Stepwise mutation of an antibody Fv against a Knr4/Smi1-like domain-containing protein

The target was a Knr4/Smi1-like domain-containing protein from Flavobacteriaceae, and the binder was an antibody Fv (VH and VL), with each chain numbered sequentially.

Target sequence: MKMPNKIVIQNPNPFSQNEITKLENLTGLTFTLELSTFFKNYAGGKPTIDGKDCQIDIIYQDGWKSSNVLVEIASFLSIQDSWQYISYLQEFRDHFEIPDRYVQVEKLIPIIKLMNATVYYATEGMHAGKIYYVDNGDFGILKISNSLDEFFNKLSPK

Starting design: VH: EVQLQQSGPELVKPGASVKMSCKASGYTFTSYHMHWVKQKPGQGLEWIGFINPYNGKTKYNEKFKGKATLTSDKSSSTAYMELSSLTSKDSAVYYCARPPRGLPPDTYWGQGTTLTVSS VL: DVLMTQTPLSLPVSLGDQASISCRSSQSNPVARPFFTVEWYLQKPGQSPKLLIYKVSNRYSGVPDRFSGSGSGTDFTLKISRVEAEDLGVYYCFQKSPRQSTFGGGTKLEIK

This is the structural model for those sequences.
């Protein structure tokens, strides 16, 4: 994965290889090269464009209805956040099971904190590499990108 | 247009059971949870629980465990709540509601079903 | 069990006044946790409840900008900058999560 030149990551606190291996062991998952590269270079940081905080245009599709919402990026998750967030998603699996939005929640790794939402990376299975939005206010799990590269190319300044 | 149409008023005797319905239309029934809410006359709202109609799983307010049973029927797009061992304390208006969901969210409430438990 | 303690129980106002309604959660840090949130509802006599605020501070579609929500930690507030006659009724906070949800006791907004 390659971060667009327009994006500057403020104050990263990257994961060590030992921390990545520990997280893999805890979850029983094997991370892709894309995900490992993200954690080793950018985790814990905050993206900016021209000194401004970033936002992303989330395309929400619910059946035949479609809408766009601009959502601010709060930060990339730290290792401490990652420990905490993993168990919450797995605890609520039955809550998130809905037609056309089902995803194996046990294969999702949290990566980015938004305002009132969290972004997850699918590590394995038929959806490996895809990026999911999980809303704090409802049980909506949405695919929002096919890769981290696509996700970062969609960022715009506030 | 989305509608939640609840069954009509019920007058029942103490000790009986009642099953009320909430028929959904205008959306994909299995894609949204259904919540149930109690309101006694002149009193506040109480959350009873919800059902996920896709997988049949439920969560209940502890106060209503053993009192309320939530079910649904995918083929009729209808959610049900059964209340057992009725007492006068169960006399209330009961609402079904599709909770806020989406970006931006939408939410819908039924008109309420009045239950009167009287000897 | 999470409790939502709502104050005041009754809030008499004059039209044009600012009104402030508070809700306190017995469970610490609900805003910081994923999948936990607070909503505000208005119920007018003879009607079903109507959503005003979702995700602590976002106004629902069609809700006037005189309504604002805020919250930090266990404390959440709904404010009405200038009360109008259509704002009268009973307000409820609602803590929502996949595990369990809880309404506050309600606040009746009424004319002095």
């Amino acid at each position: 994965m390659k971060m667009p030149n327009k994006i500057v990551i403020q104050n990263p606190n990257p994961f060590s290889q030992n921390e990545i291996t520990k997280l893999e062991n805890l979850t029983g998952l094997t991370f892709t090269l894309e995900l490992s590269t993200f954690f080793k270079n950018y985790a814990g940081g905050k993206p900016t464009i021209d000194g401004k905080d970033c936002q992303i245009d989330i395309i929400y599709q619910d059946g035949w209805k479609s809408s766009n919402v601009l959502v601010e990026i709060a930060s990339f998750l730290s290792i401490q956040d990652s420990w905490q967030y993993i168990s919450y998603l797995q605890e609520f699996r039955d809550h998130f099971e809905i037609p056309d939005r089902y995803v194996q929640v046990e294969k999702l790794i949290p990566i980015i904190k938004l305002m009132n939402a969290t972004v997850y990376y699918a590590t394995e299975g038929m959806h490996a590499g895809k990026i999911y939005y999980v809303d704090n206010g409802d049980f909506g799990i949405l695919k929002i990108s096919n890769s981290l590269d696509e996700f970062f190319n969609k960022l715009s300044p506030k | 247009e989305v509608q939640l149409q609840q069954s009509g008023p019920e007058l029942v005797k103490p000790g009986a059971s009642v099953k009320m319905s909430c028929k959904a239309s205008g959306y994909t029934f299995t894609s949204y949870h259904m919540h149930w809410v109690k309101q006694k006359p002149g009193q506040g709202l109480e959350w009873i629980g919800f059902i996920n109609p896709y997988n049949g799983k439920t969560k209940y307010n502890e106060k209503f465990k053993g009192k309320a049973t939530l079910t649904s029927d995918k083929s009729s797009s209808t959610a049900y709540m059964e209340l057992s061992s009725l007492t006068s304390k169960d006399s209330a208006v009961y609402y079904c509601a599709r909770p806020p969901r989406g970006l931006p969210p939408d939410t819908y409430w039924g008109q309420g079903t009045t239950l009167t438990v009287s000897s | 069990d999470v409790l939502m303690t709502q104050t005041p129980l009754s809030l008499p106002v004059s039209l044009g006044d600012q009104a402030s309604i508070s809700c306190r959660s017995s469970q610490s840090n609900p805003v910081a946790r994923p999948f936990f949130t607070v909503e505000w509802y208005l119920q007018k006599p003879g009607q079903s409840p109507k959503l005003l605020i979702y995700k602590v501070s976002n106004r629902y579609s069609g809700v006037p900008d005189r309504f604002s929500g805020s919250g930090s930690g266990t404390d959440f507030t709904l404010k009405i900058s200038r009360v109008e006659a259509e704002d009268l009724g009973v307000y409820y906070c609602f803590q929502k999560s996949p595990r369990q949800s809880t309404f506050g006791g309600g606040t009746k907004l009424e004319i002095k």

Structures and binding effects alike were computed, by scoring interfaces that a model had generated; nothing was measured.

Step 1. The mutations were VH Arg101Tyr and VH Gly102Trp, both in CDR-H3. Arg101 packed on target Asp138 but lay near the like-charged target Arg101, while the backbone of Gly102 hydrogen-bonded to Asp138. The double mutant was much less likely to bind, by the model, and the parent was kept. Neither new side chain could be placed reliably. Two bulky aromatics, one replacing a glycine, may have been too large for this site.

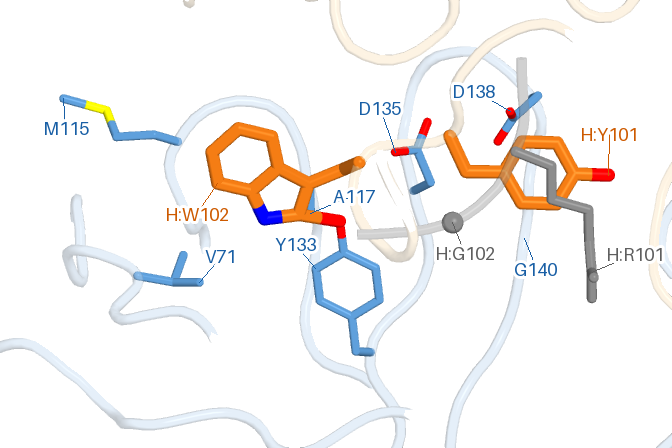
VH Arg101Tyr and Gly102Trp, with the old side chains in gray, the new ones in orange and target residues, including Tyr133, Asp135 and Asp138, in blue. These views use one predicted model apiece and draw its polar contacts as dashes; some don't hold up in repeat predictions, and the text doesn't count them.

Step 2. VH Asn55Ala (CDR-H2) was combined with VL Thr37Ile (CDR-L1). Asn55 hydrogen-bonded to the backbone of Asp94 and to Glu97; Thr37 packed on Gly137. The modelled interface deteriorated, so neither mutation was carried forward. Ala55 made no steady contact, whereas Ile37 packed on Asn136 and Gly137. The pose also shifted, and VH Asn52 lost its bond to the Asp94 backbone. The loss of polar contacts probably outweighed the added packing.

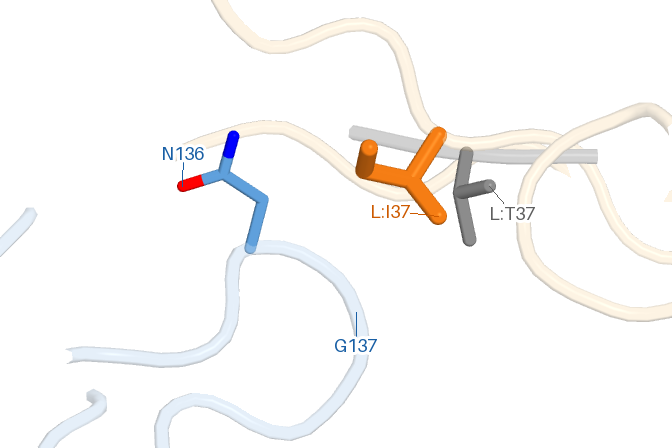
VL Thr37Ile beside target Asn136 and Gly137.

Step 3. VH Phe50Leu (CDR-H2) and VH Leu103Ser (CDR-H3) were introduced together. Phe50 packed on His95. Leu103 packed on Tyr60, Val69 and Tyr133, and its backbone hydrogen-bonded to Ser67. The pair was computed to be neutral, and the parent stayed in place. Leu50 lost steady contact, and Ser103 kept only Tyr60 and Val69. These contacts would have suggested a loss, so they do not explain the result.

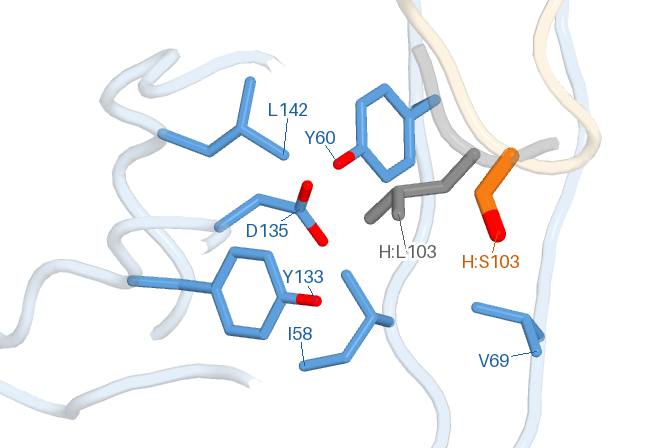
VH Leu103Ser among target residues including Tyr60, Val69 and Tyr133.

Step 4. The mutations were VH Asn52Tyr (CDR-H2) and VH Pro104Arg (CDR-H3). Asn52 hydrogen-bonded to the backbone of Asp94 and Glu97, while Pro104 made only slight contact with Ser67 and Val69. Predicted binding was essentially unchanged, and the parent was retained. In a shifted pose, Tyr52 packed on His95, Phe96 and Glu97 and bonded to the backbone of Phe96 and Ile98; Arg104 formed a salt bridge with Asp62. VH Tyr32 lost its hydrogen bond to Asp62, and VH Asn55 its bond to Glu97, so gains and losses may have offset each other.

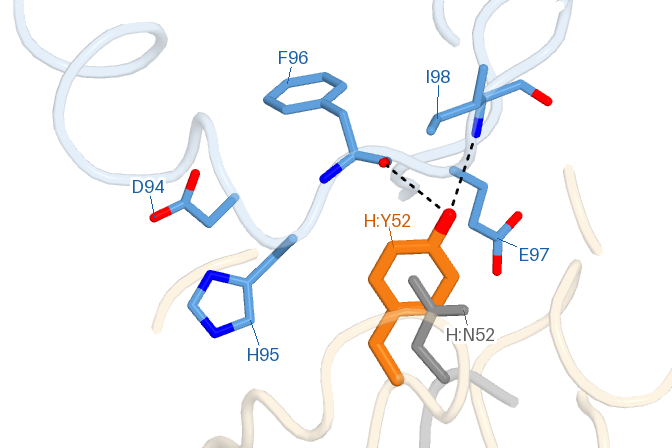
VH Asn52Tyr near target residues His95, Phe96, Glu97 and Ile98.

Step 5. Three mutations were made: VH Thr30Leu (CDR-H1), VH Leu103Ile (CDR-H3) and VL Thr37Gln (CDR-L1). Thr30 lay at the edge of Ile98 and Pro99, Leu103 filled the Tyr60, Val69 and Tyr133 site, and Thr37 packed on Gly137. The triple mutant was computed to be unfavorable and was dropped. Leu30 gained little, Ile103 exchanged Tyr60 for Ile58, and Gln37 reached Asn136 as well as Gly137. Elsewhere, VL Arg33 and Pro34 lost their packing on Tyr88. That weaker aromatic contact may have contributed, but no single mutation can be blamed.

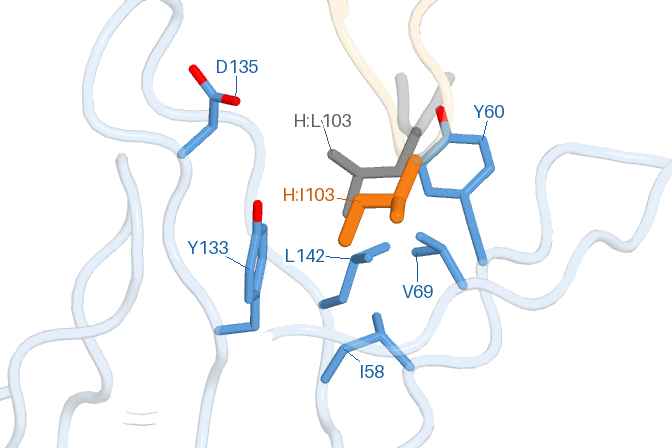
VH Leu103Ile with target residues including Ile58, Val69 and Tyr133.

Step 6. Both mutations fell in CDR-L3: VL Lys96Ser and VL Arg99Tyr. Lys96 hydrogen-bonded to the backbone of Gly137, and Arg99 paired a salt bridge to Glu91 with packing on Phe92. By the model, the variant was less likely to bind than the parent, which was kept. Ser96 made only a slight contact with Gly137. Tyr99 still packed on Glu91 and Phe92 but could not form the salt bridge. Losing two positive charges near an acidic surface is a plausible cause.

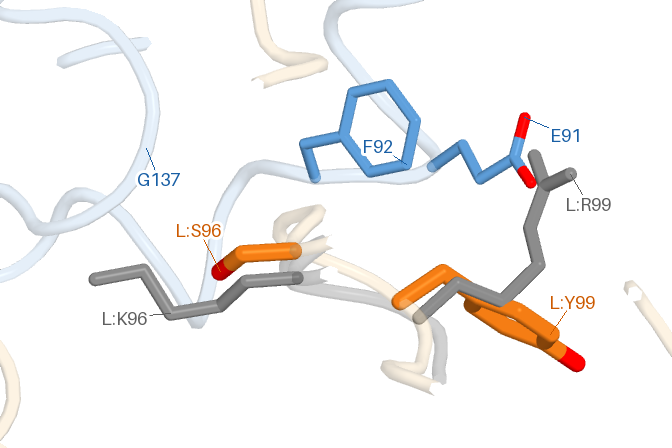
VL Lys96Ser and Arg99Tyr, with target residues Glu91, Phe92 and Gly137.

Step 7. VH Arg101Phe (CDR-H3) was paired with VL Arg33Ile (CDR-L1). Arg101 packed on Asp138 close to the target's own Arg101, and VL Arg33 packed on Tyr88. The change was computed to make little difference, and the parent was unchanged. Phe101 packed on Tyr60, Arg101, Asp138 and Gly140 of the target, while Ile33 kept Tyr88. Relief of the like-charge contact may have balanced the loss of arginine's attraction to Asp138.

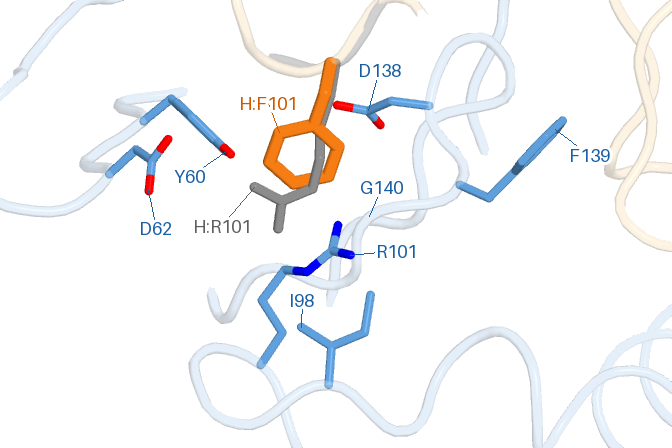
VH Arg101Phe near target residues including Tyr60, Arg101 and Asp138.

Step 8. The mutations were VH Ser31Phe (CDR-H1) and VL Arg33Ser (CDR-L1). Ser31 made slight contact with Ile98 and Pro99; Arg33 packed on Tyr88. Again the model saw no real difference, and neither was carried forward. Phe31 packed on Pro99, but Ser33 made only marginal contacts, and VH Asn52 and Asn55 lost their bonds to the Asp94 backbone. The added hydrophobic contact may have offset those losses.

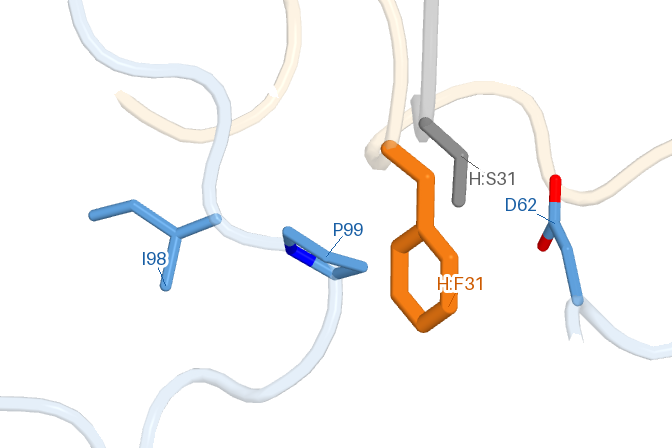
VH Ser31Phe with target residues Asp62, Ile98 and Pro99.

Step 9. VH Tyr32Gln (CDR-H1) and VH Asn55Arg (CDR-H2) were tested together. Tyr32 hydrogen-bonded to Asp62, and Asn55 to Glu97 and the backbone of Asp94. The pair scored level with the parent, which was kept. Gln32, also polar, preserved the bond to Asp62. Arg55 made only slight contact with Pro99, and the pose shifted. The contacts do not explain why losing the Asn55 bonds cost so little.

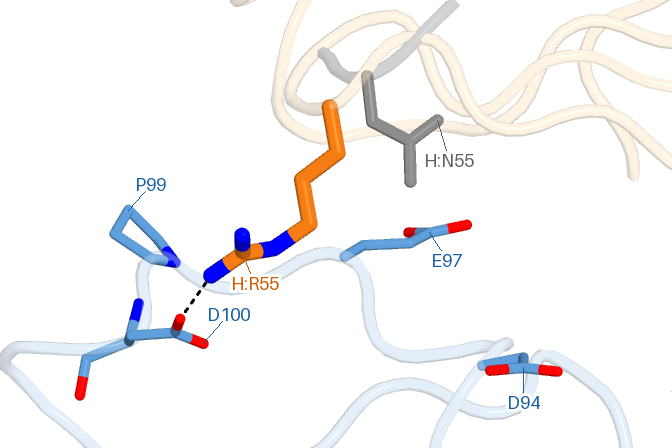
VH Asn55Arg near target residues Asp94, Glu97, Pro99 and Asp100.

Step 10. The mutations were VH Thr107Val (CDR-H3) and VL Ala32Pro (CDR-L1). Thr107 had no steady target contact, and Ala32 only grazed Tyr85. The modelled interface improved, and both mutations were carried into a new parent. Val107 still touched nothing steadily. Pro32 packed on Tyr88, although VL Arg33 and Pro34 lost their packing there. The proline's nonpolar contact with an aromatic ring may have helped, but the two mutations were not separated.

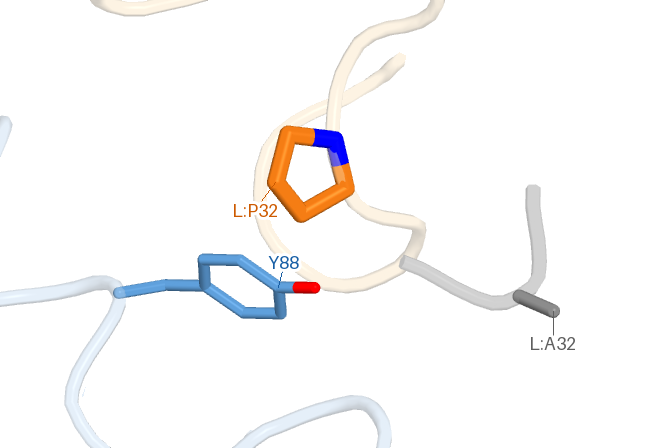
VL Ala32Pro beside target Tyr88, with the old binder laid onto the new pose.

Step 11. VH Asn52Tyr and VH Pro104Arg were made again, now in the new parent. Asn52 still bonded to the backbone of Asp94 and Glu97, and Pro104 slightly touched Ser67. This time the pair was computed to be unfavorable, and the parent stood. Tyr52 regained its contacts with His95, Phe96, Glu97 and Ile98, but Arg104 only packed on Asp62, without a salt bridge. VH Tyr32 lost both its hydrogen bond to and its packing on Asp62, a likely part of the cost.

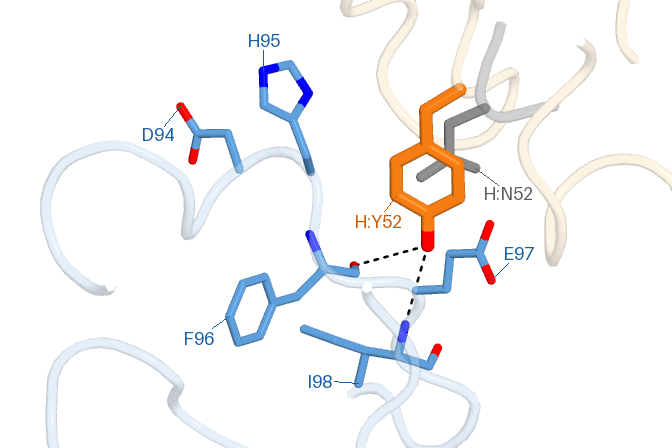
VH Asn52Tyr in the new parent, with target residues including His95, Phe96 and Glu97.

Step 12. VH His33Lys (CDR-H1) was combined with VH Asn52Tyr (CDR-H2). His33 packed on His95 and hydrogen-bonded to its backbone; Asn52 bonded to the backbone of Asp94 and Glu97. The double mutant was more likely to bind, by the model, and became the parent. Lys33 and Tyr52 both packed on Glu97, and Tyr52 bonded to the backbone of Ile98, while VH Tyr54 lost its packing on Glu97, Ile98 and Pro99. A positive charge beside Glu97 probably helped, though credit remains shared.

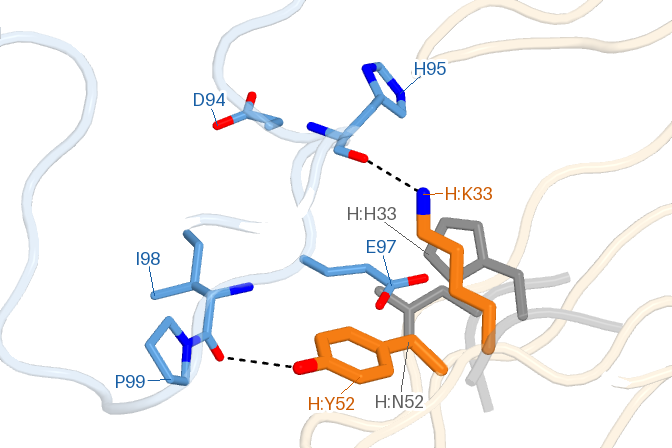
VH His33Lys and Asn52Tyr around target residues including His95, Glu97 and Ile98.

Step 13. The mutations were VL Val56Asp (CDR-L2) and VL Lys96His (CDR-L3). Val56 had no steady contact; Lys96 hydrogen-bonded to the backbone of Gly137 and packed on Phe139. The modelled interface deteriorated, and the parent was kept. Neither Asp56 nor His96 made steady contact, and VL Lys55 lost its packing on Gly137. Histidine is shorter than lysine and usually carries less charge, which may explain part of the loss.

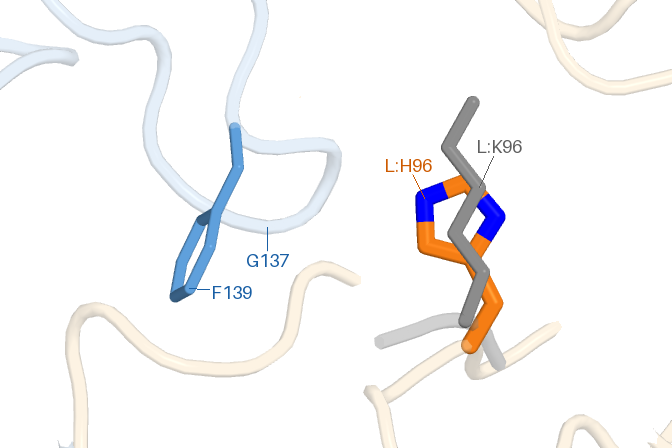
VL Lys96His with target residues Gly137 and Phe139.

Step 14. Three mutations were combined: VH Pro104Arg (CDR-H3), VL Asn29Asp and VL Pro32Glu (both CDR-L1). Pro104 and Asn29 had no steady contact, and Pro32 packed on Gln84 and Tyr88. The triple mutant was computed to be favorable relative to the parent, and all three were carried forward. Arg104 hydrogen-bonded to the backbone of Gln61, and Glu32 both bonded to and packed on Tyr88. Asp29 still touched nothing steadily. In the shifted pose, VH Lys33 and His35 gained hydrogen bonds at Asp138. The new polar contacts are the likeliest reason, without singling out one mutation.

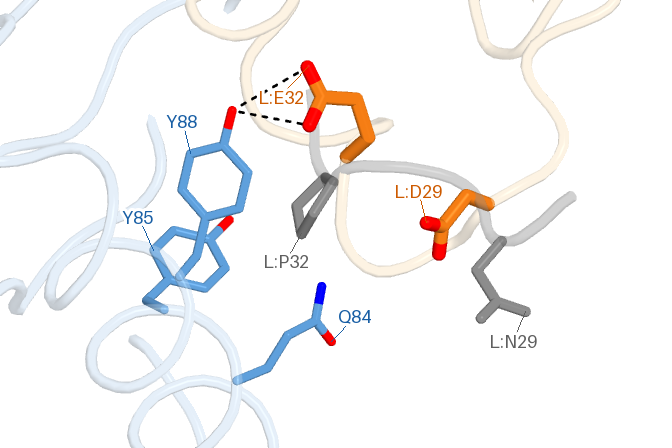
VL Asn29Asp and Pro32Glu, with target residues Gln84, Tyr85 and Tyr88.

The design from step 14 was the best overall, predicted to be far better than the start. It carried VH His33Lys, Asn52Tyr, Pro104Arg and Thr107Val, and VL Asn29Asp and Ala32Glu.

Final design: VH: EVQLQQSGPELVKPGASVKMSCKASGYTFTSYKMHWVKQKPGQGLEWIGFIYPYNGKTKYNEKFKGKATLTSDKSSSTAYMELSSLTSKDSAVYYCARPPRGLRPDVYWGQGTTLTVSS VL: DVLMTQTPLSLPVSLGDQASISCRSSQSDPVERPFFTVEWYLQKPGQSPKLLIYKVSNRYSGVPDRFSGSGSGTDFTLKISRVEAEDLGVYYCFQKSPRQSTFGGGTKLEIK

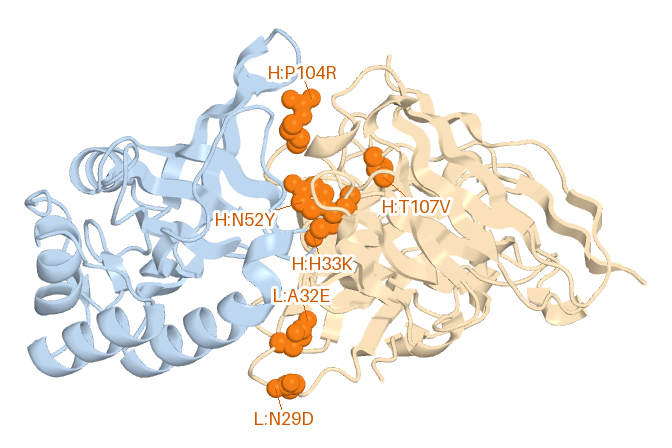
The whole final complex, with the target in pale blue, the binder in pale orange and the side chains that differ from the start as orange spheres.

What this target wants from a binder. The predictions favored positive side chains facing the acidic residues: VH Lys33 near Glu97 and Asp138, VL Lys55 at Asp135, VL Lys96 at Asp138 and VL Arg99 at Glu91. Both replacements of Lys96 occurred in losing combinations, so it is best kept. Around Tyr88 and Phe92, the final model used VL Phe35 and Pro98, with Glu32 adding a polar contact to Tyr88; VL position 33 tolerated isoleucine and serine. VH Leu103 sat among Ile58, Tyr60, Val69, Tyr133 and Leu142, which suits a nonpolar side chain, although serine there was neutral in combination. VH Tyr52 and Arg104 depended on context: together they were neutral or unfavorable, yet each later joined a favorable combination. The predictions advise against bulky aromatics at VH 101 and 102 together, although phenylalanine at 101 alone in that loop was tolerated. They also give reason for caution in replacing VL Thr37, since isoleucine and glutamine both appeared in losing sets, with their own effects unresolved.